Scientist: The binder covers a mostly helical surface of a Clostridium hemerythrin-like metal-binding protein, where tyrosines lie among charged side chains.

The target is: MKLIWEKSLEIGYPDIDNQHKELLERINYFFESVNSGATKEEVIRILDFLEKYTNDHCKLEEEIQRKYNYGKYNQQCIQHQVFRNHLQDIRYIYESYGVTGAVINYMQQKILDFWNYHIQKLDKDFGRFLKEKCKVTI

The starting minibinder is: SLAEKVDKILARYGDKMDEKTKKALEEFKALADAHGPEGEANFALIERSAERGEEQDIVDLTAAFLKVIQ

This is the structural model for those sequences.
């Protein structure tokens, strides 16, 4: 499976758009490694990246959303927390039971769910909001 | 056994679950004890998901497990 970057995914905020591009590249690398037999190190690397990404990127988005009273702020916060919970669960199981085929498949599905729902749907709505509200301040 | 543990999940949370989720738990129950570490790891996630009311995660966890043990 390979995710494709399209111009329609850009929300118009460079720091966020760059973070989304980096996320896509790292997801595609991980998906490719699973097809080739993902190693323990590759699972750890993507977990470390996703945890850092979630902390840095979602915090920035939530801060902007709160500052400008974005109407779907609570929905975004919930989705960010759901993804963080999934990452914590995967790490807990990895540390307790090691890497199993079922856990890798589950991890792939939750990463894909986050990309499809959060990036392709929720963040596009947030991008439209930024164009309407933040243009006035820039 | 994992089968007994799944029965406890169904007894405790089953009234709040939809039929898709209960079917997923029954499928996992039928196969989990035969598959050692895969069953144990998958159940640990199922239990956490059930405690949080995250039914879609239970369905996804079962599907991930079945894909591996085929």
């Amino acid at each position: 499976m390979k995710l494709i970057w399209e111009k329609s995914l850009e929300i118009g905020y460079p720091d966020i758009d760059n973070q989304h591009k980096e996320l896509l590249e790292r997801i595609n690398y991980f998906f490719e490694s699973v097809n080739s037999g993902a190693t323990k190190e590759e699972v750890i690397r993507i977990l470390d990246f996703l945890e850092k990404y979630t902390n840095d990127h979602c915090k920035l988005e939530e801060e902007i959303q709160r500052k400008y009273n974005y109407g779907k702020y609570n929905q975004q916060c919930i989705q960010h927390q759901v993804f963080r919970n999934h990452l914590q669960d995967i790490r807990y199981i990895y540390e307790s039971y090691g890497v199993t085929g079922a856990v890798i498949n589950y991890m792939q599905q939750k990463i894909l769910d986050f990309w499809n729902y959060h990036i392709q749907k929720l963040d596009k709505d947030f991008g439209r909001f930024l164009k309407e509200k933040c243009k006035v301040t820039i | 056994s994992l089968a007994e543990k799944v029965d406890k999940i169904l007894a405790r949370y089953g009234d709040k679950m939809d039929e898709k989720t209960k079917k997923a738990l029954e499928e996992f129950k039928a196969l989990a004890d035969a598959h050692g570490p895969e069953g144990e790891a998958n159940f640990a996630l199922i239990e956490r998901s059930a405690e949080r009311g995250e039914e879609q995660d239970i369905v996804d966890l079962t599907a991930a497990f079945l894909k591996v043990i085929q």

Colleague: Every structure, gain, loss and tie here is computed rather than measured. Each trial changes the baseline, the best design so far.

Scientist: Binder R48, in helix 3, rests against target Y92 and forms a salt bridge with D89. Say whether R48Y raises predicted binding.

Colleague: It doesn't; it lowers it. No reliable pose emerges, but losing the positive charge opposite D89 is a plausible cause.

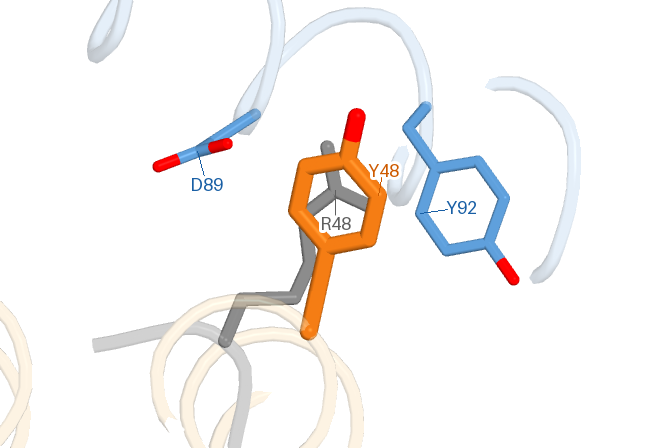
R48Y beside target D89 and Y92, with the old side chain gray, the new one orange and target residues blue. Here and below, any dashes link polar atoms that lie close in one sampled model; the text goes by what most predictions agree on, which may be fewer bonds.

Scientist: Binder D57, in helix 4, hydrogen-bonds to target H86 and pairs with K110. True or false: D57V boosts predicted affinity.

Colleague: False; it stays about level. Valine trades those bonds for contact with target Y106, which may compensate. D57 stays.

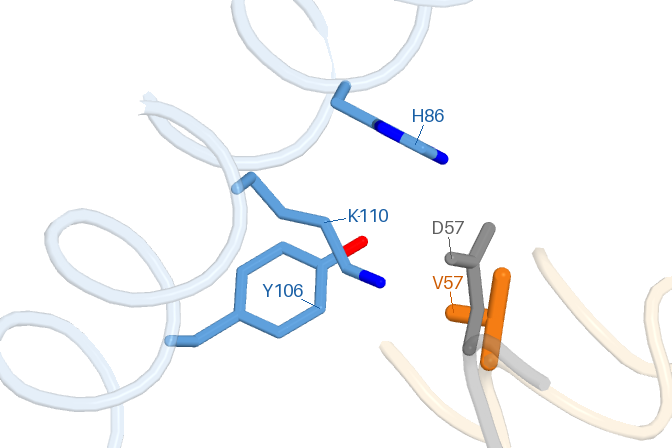
D57V with target H86, Y106 and K110.

Scientist: Binder N42, in helix 3, only grazes target A102. Would N42T make the binder better?

Colleague: Probably, yes, and it joins the baseline. Threonine also just grazes A102, so contacts don't explain the gain.

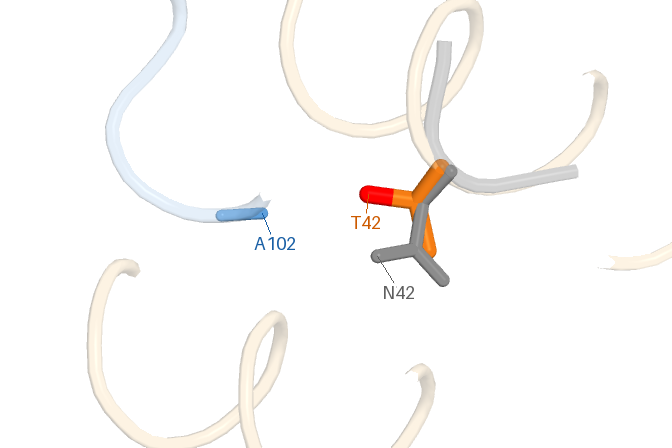
N42T near target A102.

Scientist: Back to binder D57, bonded to target H86 and K110. Can D57E out-bind the baseline?

Colleague: No, it is predicted to fall short. Glutamate keeps both partners and hydrogen-bonds to target Y106, but binder D60 loses packing against K110. The extra length may disturb that neighbor.

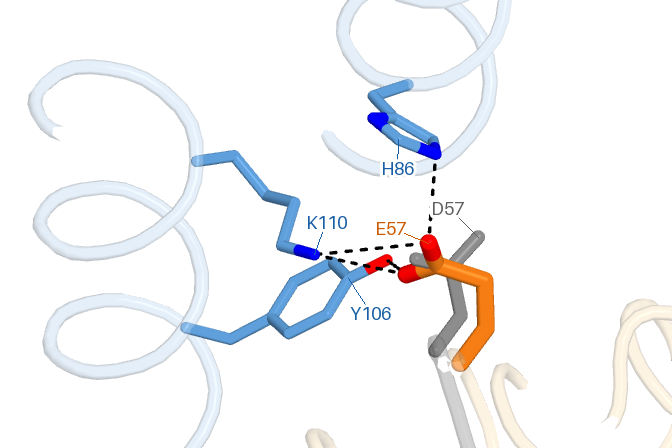
D57E with target H86, Y106 and K110.

Scientist: Binder P37, in helix 3, brushes target T100. Would P37K count as affinity-maturing?

Colleague: Yes, predicted affinity rises, and the swap is kept. Lysine hydrogen-bonds to the backbone of target Y97, although binder A44 loses its packing. Either the bond or the removal of proline could help.

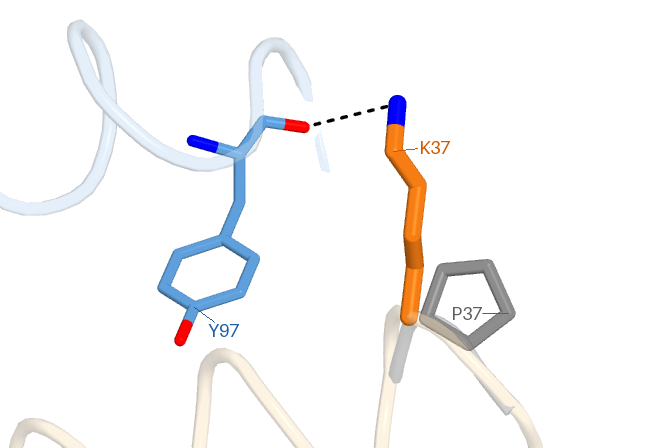
P37K beside target Y97.

Scientist: Binder A64, in helix 4, lies against target A102, N105 and Y106, its backbone bonded to N105. Tell me plainly whether A64Y helps or harms predicted binding.

Colleague: Neither, really. Tyrosine touches only N105, and gains and losses elsewhere may cancel. Alanine stays.

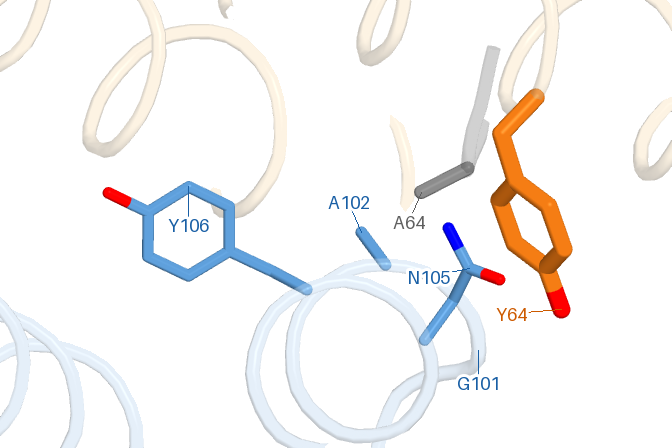
A64Y with target G101, A102, N105 and Y106.

Scientist: Binder E38, in helix 3, touches target T100 and hydrogen-bonds to the backbone of G101 and A102, while binder D57 holds H86 and K110. Does E38N+D57Q raise predicted binding?

Colleague: It doesn't; it lowers it sharply. N38 keeps the backbone bonds but leaves T100, and Q57 turns the K110 salt bridge into a hydrogen bond. Either lost charge could matter.

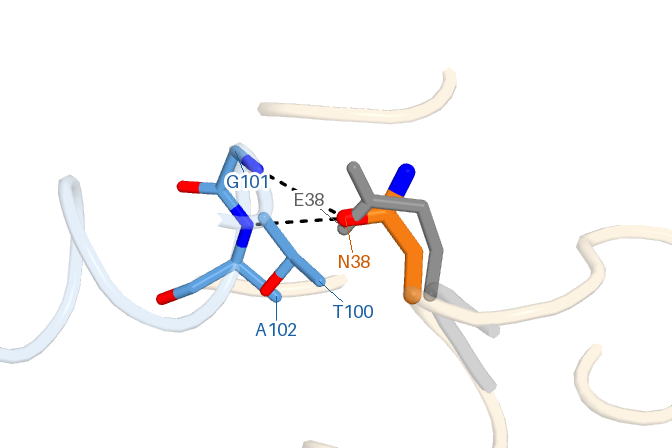
E38N with target T100, G101 and A102.

Scientist: Binder R48 meets target D89 and Y92, and binder D57 meets H86 and K110. True or false: R48K+D57Q boosts affinity.

Colleague: False; computed affinity goes down. K48 touches only Y92, while Q57 touches H86 and bonds to target Y106. Each swap loses a salt bridge, a likely cost, but neither can be singled out.

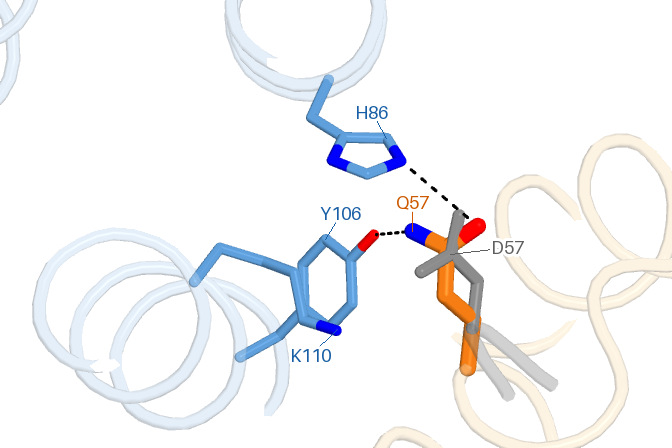
D57Q with target H86, Y106 and K110.

Scientist: Binder E38 sits against target T100, gripping the G101 and A102 backbone. Would E38Q alone make the binder better?

Colleague: Probably not; it looks far worse. Glutamine keeps those contacts, though binder A64 loses its A102 contact and N105 bond. I suspect charge matters: backbone NH groups at the start of a helix, as here, favor a carboxylate.

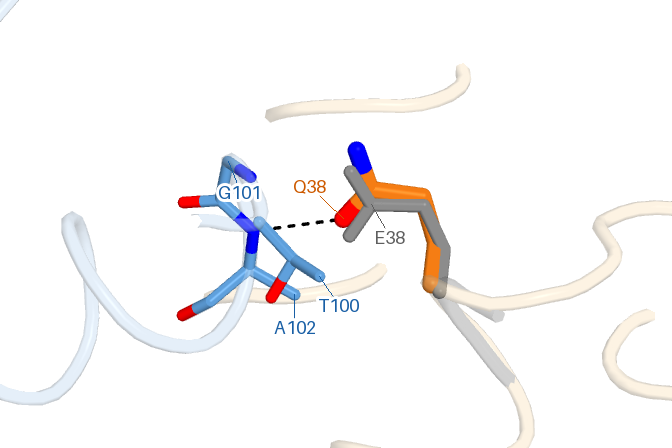
E38Q with target T100, G101 and A102.

Scientist: In helix 3, binder A41 touches target Y97, and binder L45 lies against D89, I93 and Y106. Can A41W+L45V out-bind the baseline?

Colleague: No, it is predicted to fall far short. Tryptophan reaches target I93, Y97 and V99, while valine loses Y106. Crowding at one position or a gap at the other could be responsible.

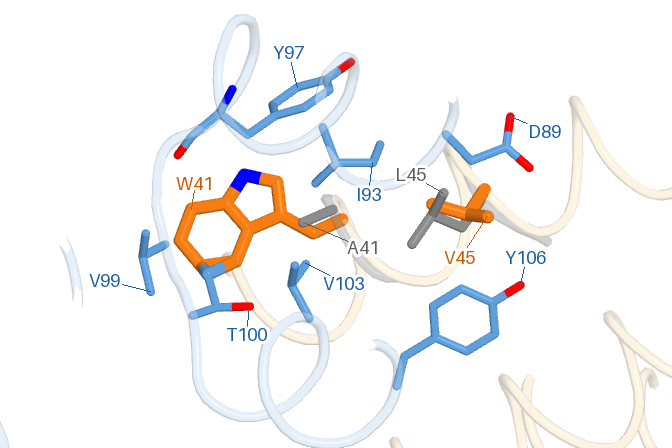
A41W+L45V with target D89, I93, Y97, V99 and Y106 among the residues drawn.

Scientist: Binder A64 still lies against target A102, N105 and Y106. Would A64N mature affinity?

Colleague: Yes, by prediction, and it enters the baseline. Asparagine stays against N105 and Y106 and hydrogen-bonds to target Q109, as binder D60 now does too. This polar network probably outweighs the loss of binder K37's bond to Y97.

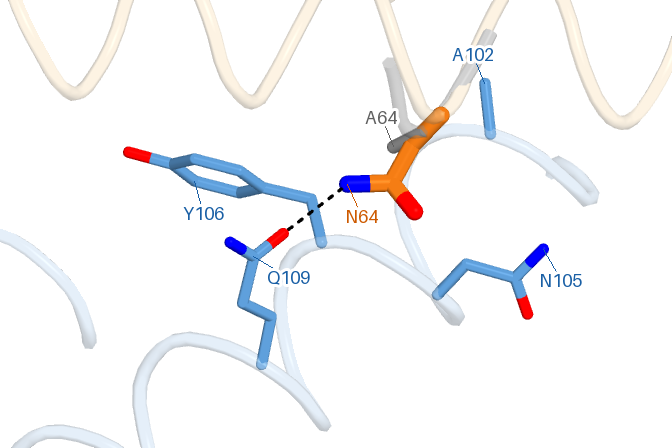
A64N with target A102, N105, Y106 and Q109.

Scientist: In helix 3, binder A44 touches target Y97, while binder R52 touches N85 and pairs with D89. Does A44M+R52Q help or harm predicted binding?

Colleague: It harms it badly. Methionine spreads over target Y92, I93 and Y97, but glutamine merely skims H86. The lost salt bridge is a suspect, though methionine's bulk may contribute.

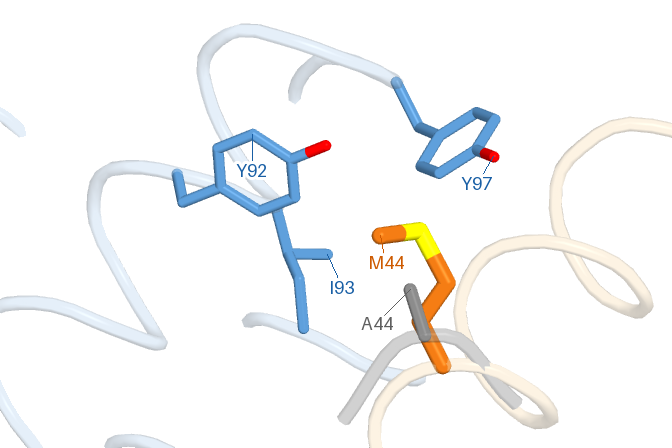
A44M with target Y92, I93 and Y97.

Scientist: Binder F43, in helix 3, makes no lasting contact with the target. Say whether F43L raises binding.

Colleague: It doesn't; predicted binding is essentially flat. Leucine doesn't engage the target either, which may be why. F43 stays.

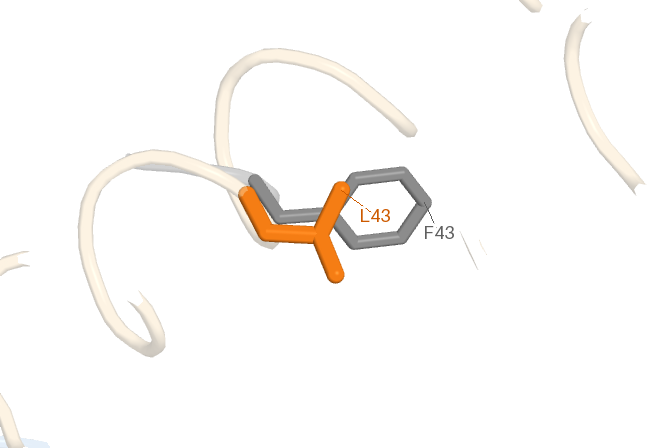
F43L, with no target residue near enough to draw.

Scientist: Binder R52 lies against target N85 and pairs with D89. True or false: R52H boosts affinity.

Colleague: False; modelled affinity drops. Histidine finds no lasting partner, and binder D57 loses target H86. Shorter and mostly neutral, histidine probably cannot replace arginine opposite D89.

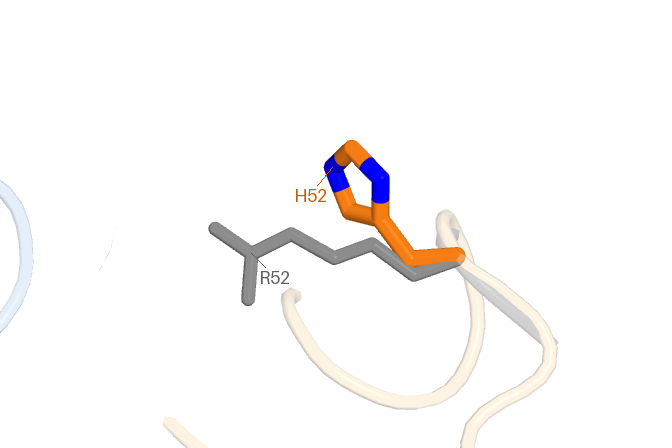
R52H, with the old binder laid onto the new pose and no target residue near enough to draw.

Scientist: Binder K37 now only brushes target Y97 and T100. Would K37L make the binder better?

Colleague: Probably not; it looks unchanged, so lysine stays. Leucine brushes the same residues, suggesting the earlier gain owes more to removing proline than to lysine itself.

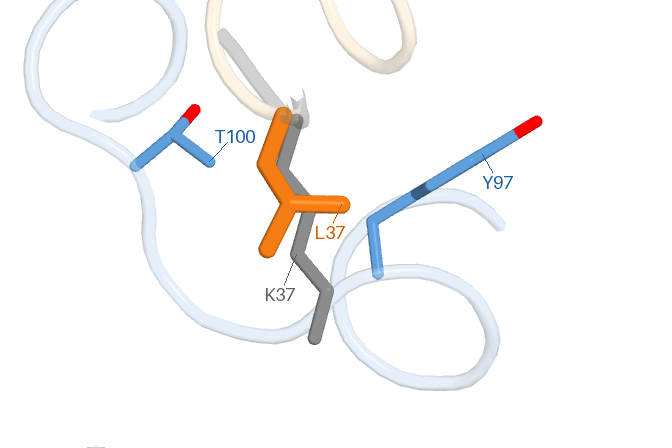
K37L near target Y97 and T100.

Scientist: Binder D57 still bonds to target H86 and K110. Can D57F out-bind the baseline?

Colleague: No, it falls short in the prediction. The ring settles against target Y106 and M107 instead, while binder L45 loses Y106 and binder E38 loses its G101 bond. Bulk seems to shift the interface.

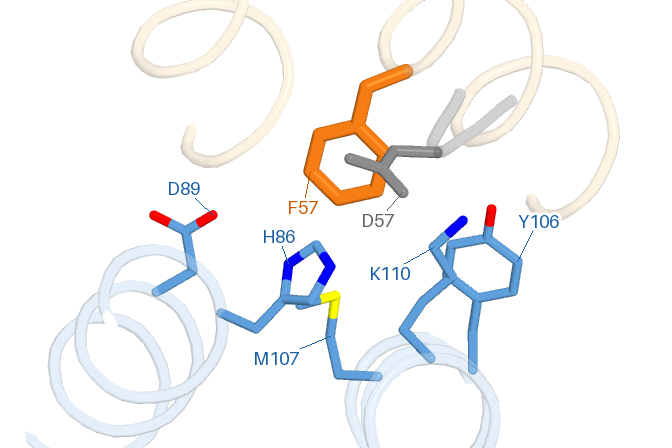
D57F with target H86, D89, Y106, M107 and K110.

Scientist: Binder F65, in helix 4, scarcely reaches target A102. Would F65I be an affinity-maturing swap?

Colleague: No, it erodes predicted affinity severely. Isoleucine has no stable target contact, and binder L45 and D60 lose some packing. The ring may brace the binder's helices, but that is an inference.

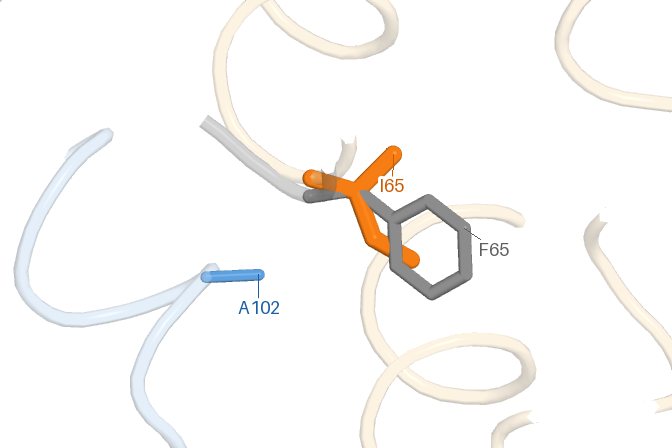
F65I near target A102.

Scientist: Binder E54, in a loop, has no regular target partner, and binder L61, in helix 4, rests on target Y106. Plainly, does E54Q+L61A help or harm?

Colleague: It helps predicted binding, and both swaps are kept. Q54 remains unengaged, A61 still meets Y106, and binder A41 gains target T100 while binder L45 loses D89. Less negative charge near D89 or less crowding at Y106 might help, but the contacts don't settle it.

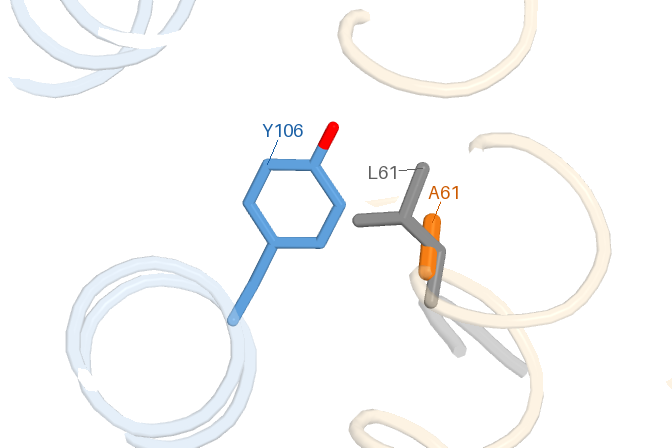
L61A beside target Y106.

Scientist: Which design is best overall?

Colleague: The one carrying P37K+N42T+E54Q+L61A+A64N, predicted to bind far better than the start, with a confidently modelled interface.

Its sequence is: SLAEKVDKILARYGDKMDEKTKKALEEFKALADAHGKEGEATFALIERSAERGQEQDIVDATANFLKVIQ

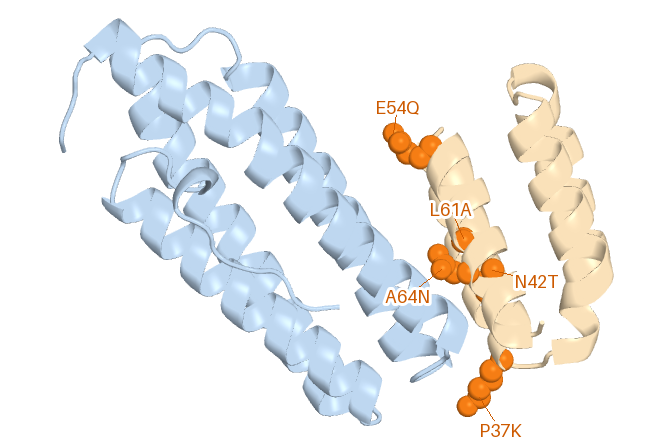
The final complex, with the target pale blue, the binder pale orange and side chains that differ from the start as orange spheres.

Scientist: So what does this target want from a binder?

Colleague: The predictions favor charged anchors around a compact nonpolar center. On the binder, that means glutamate at 38 for the target's G101 and A102 backbone, and arginines at 48 and 52 for target D89. Binder D57 and D60 face target K110, while D60 and N64 hydrogen-bond to target Q109. Position 57 seems to need shortness more than charge, since valine ties but glutamate and phenylalanine lose.

In the center, binder A41, A44, L45 and A61 cover target I93, Y97 and Y106, though swaps there come only in pairs. The predictions also favor threonine at binder position 42 and phenylalanine at 65, despite their scant contact. They argue against proline at 37, neutralizing E38, replacing the arginines, and adding bulk just to gain contacts.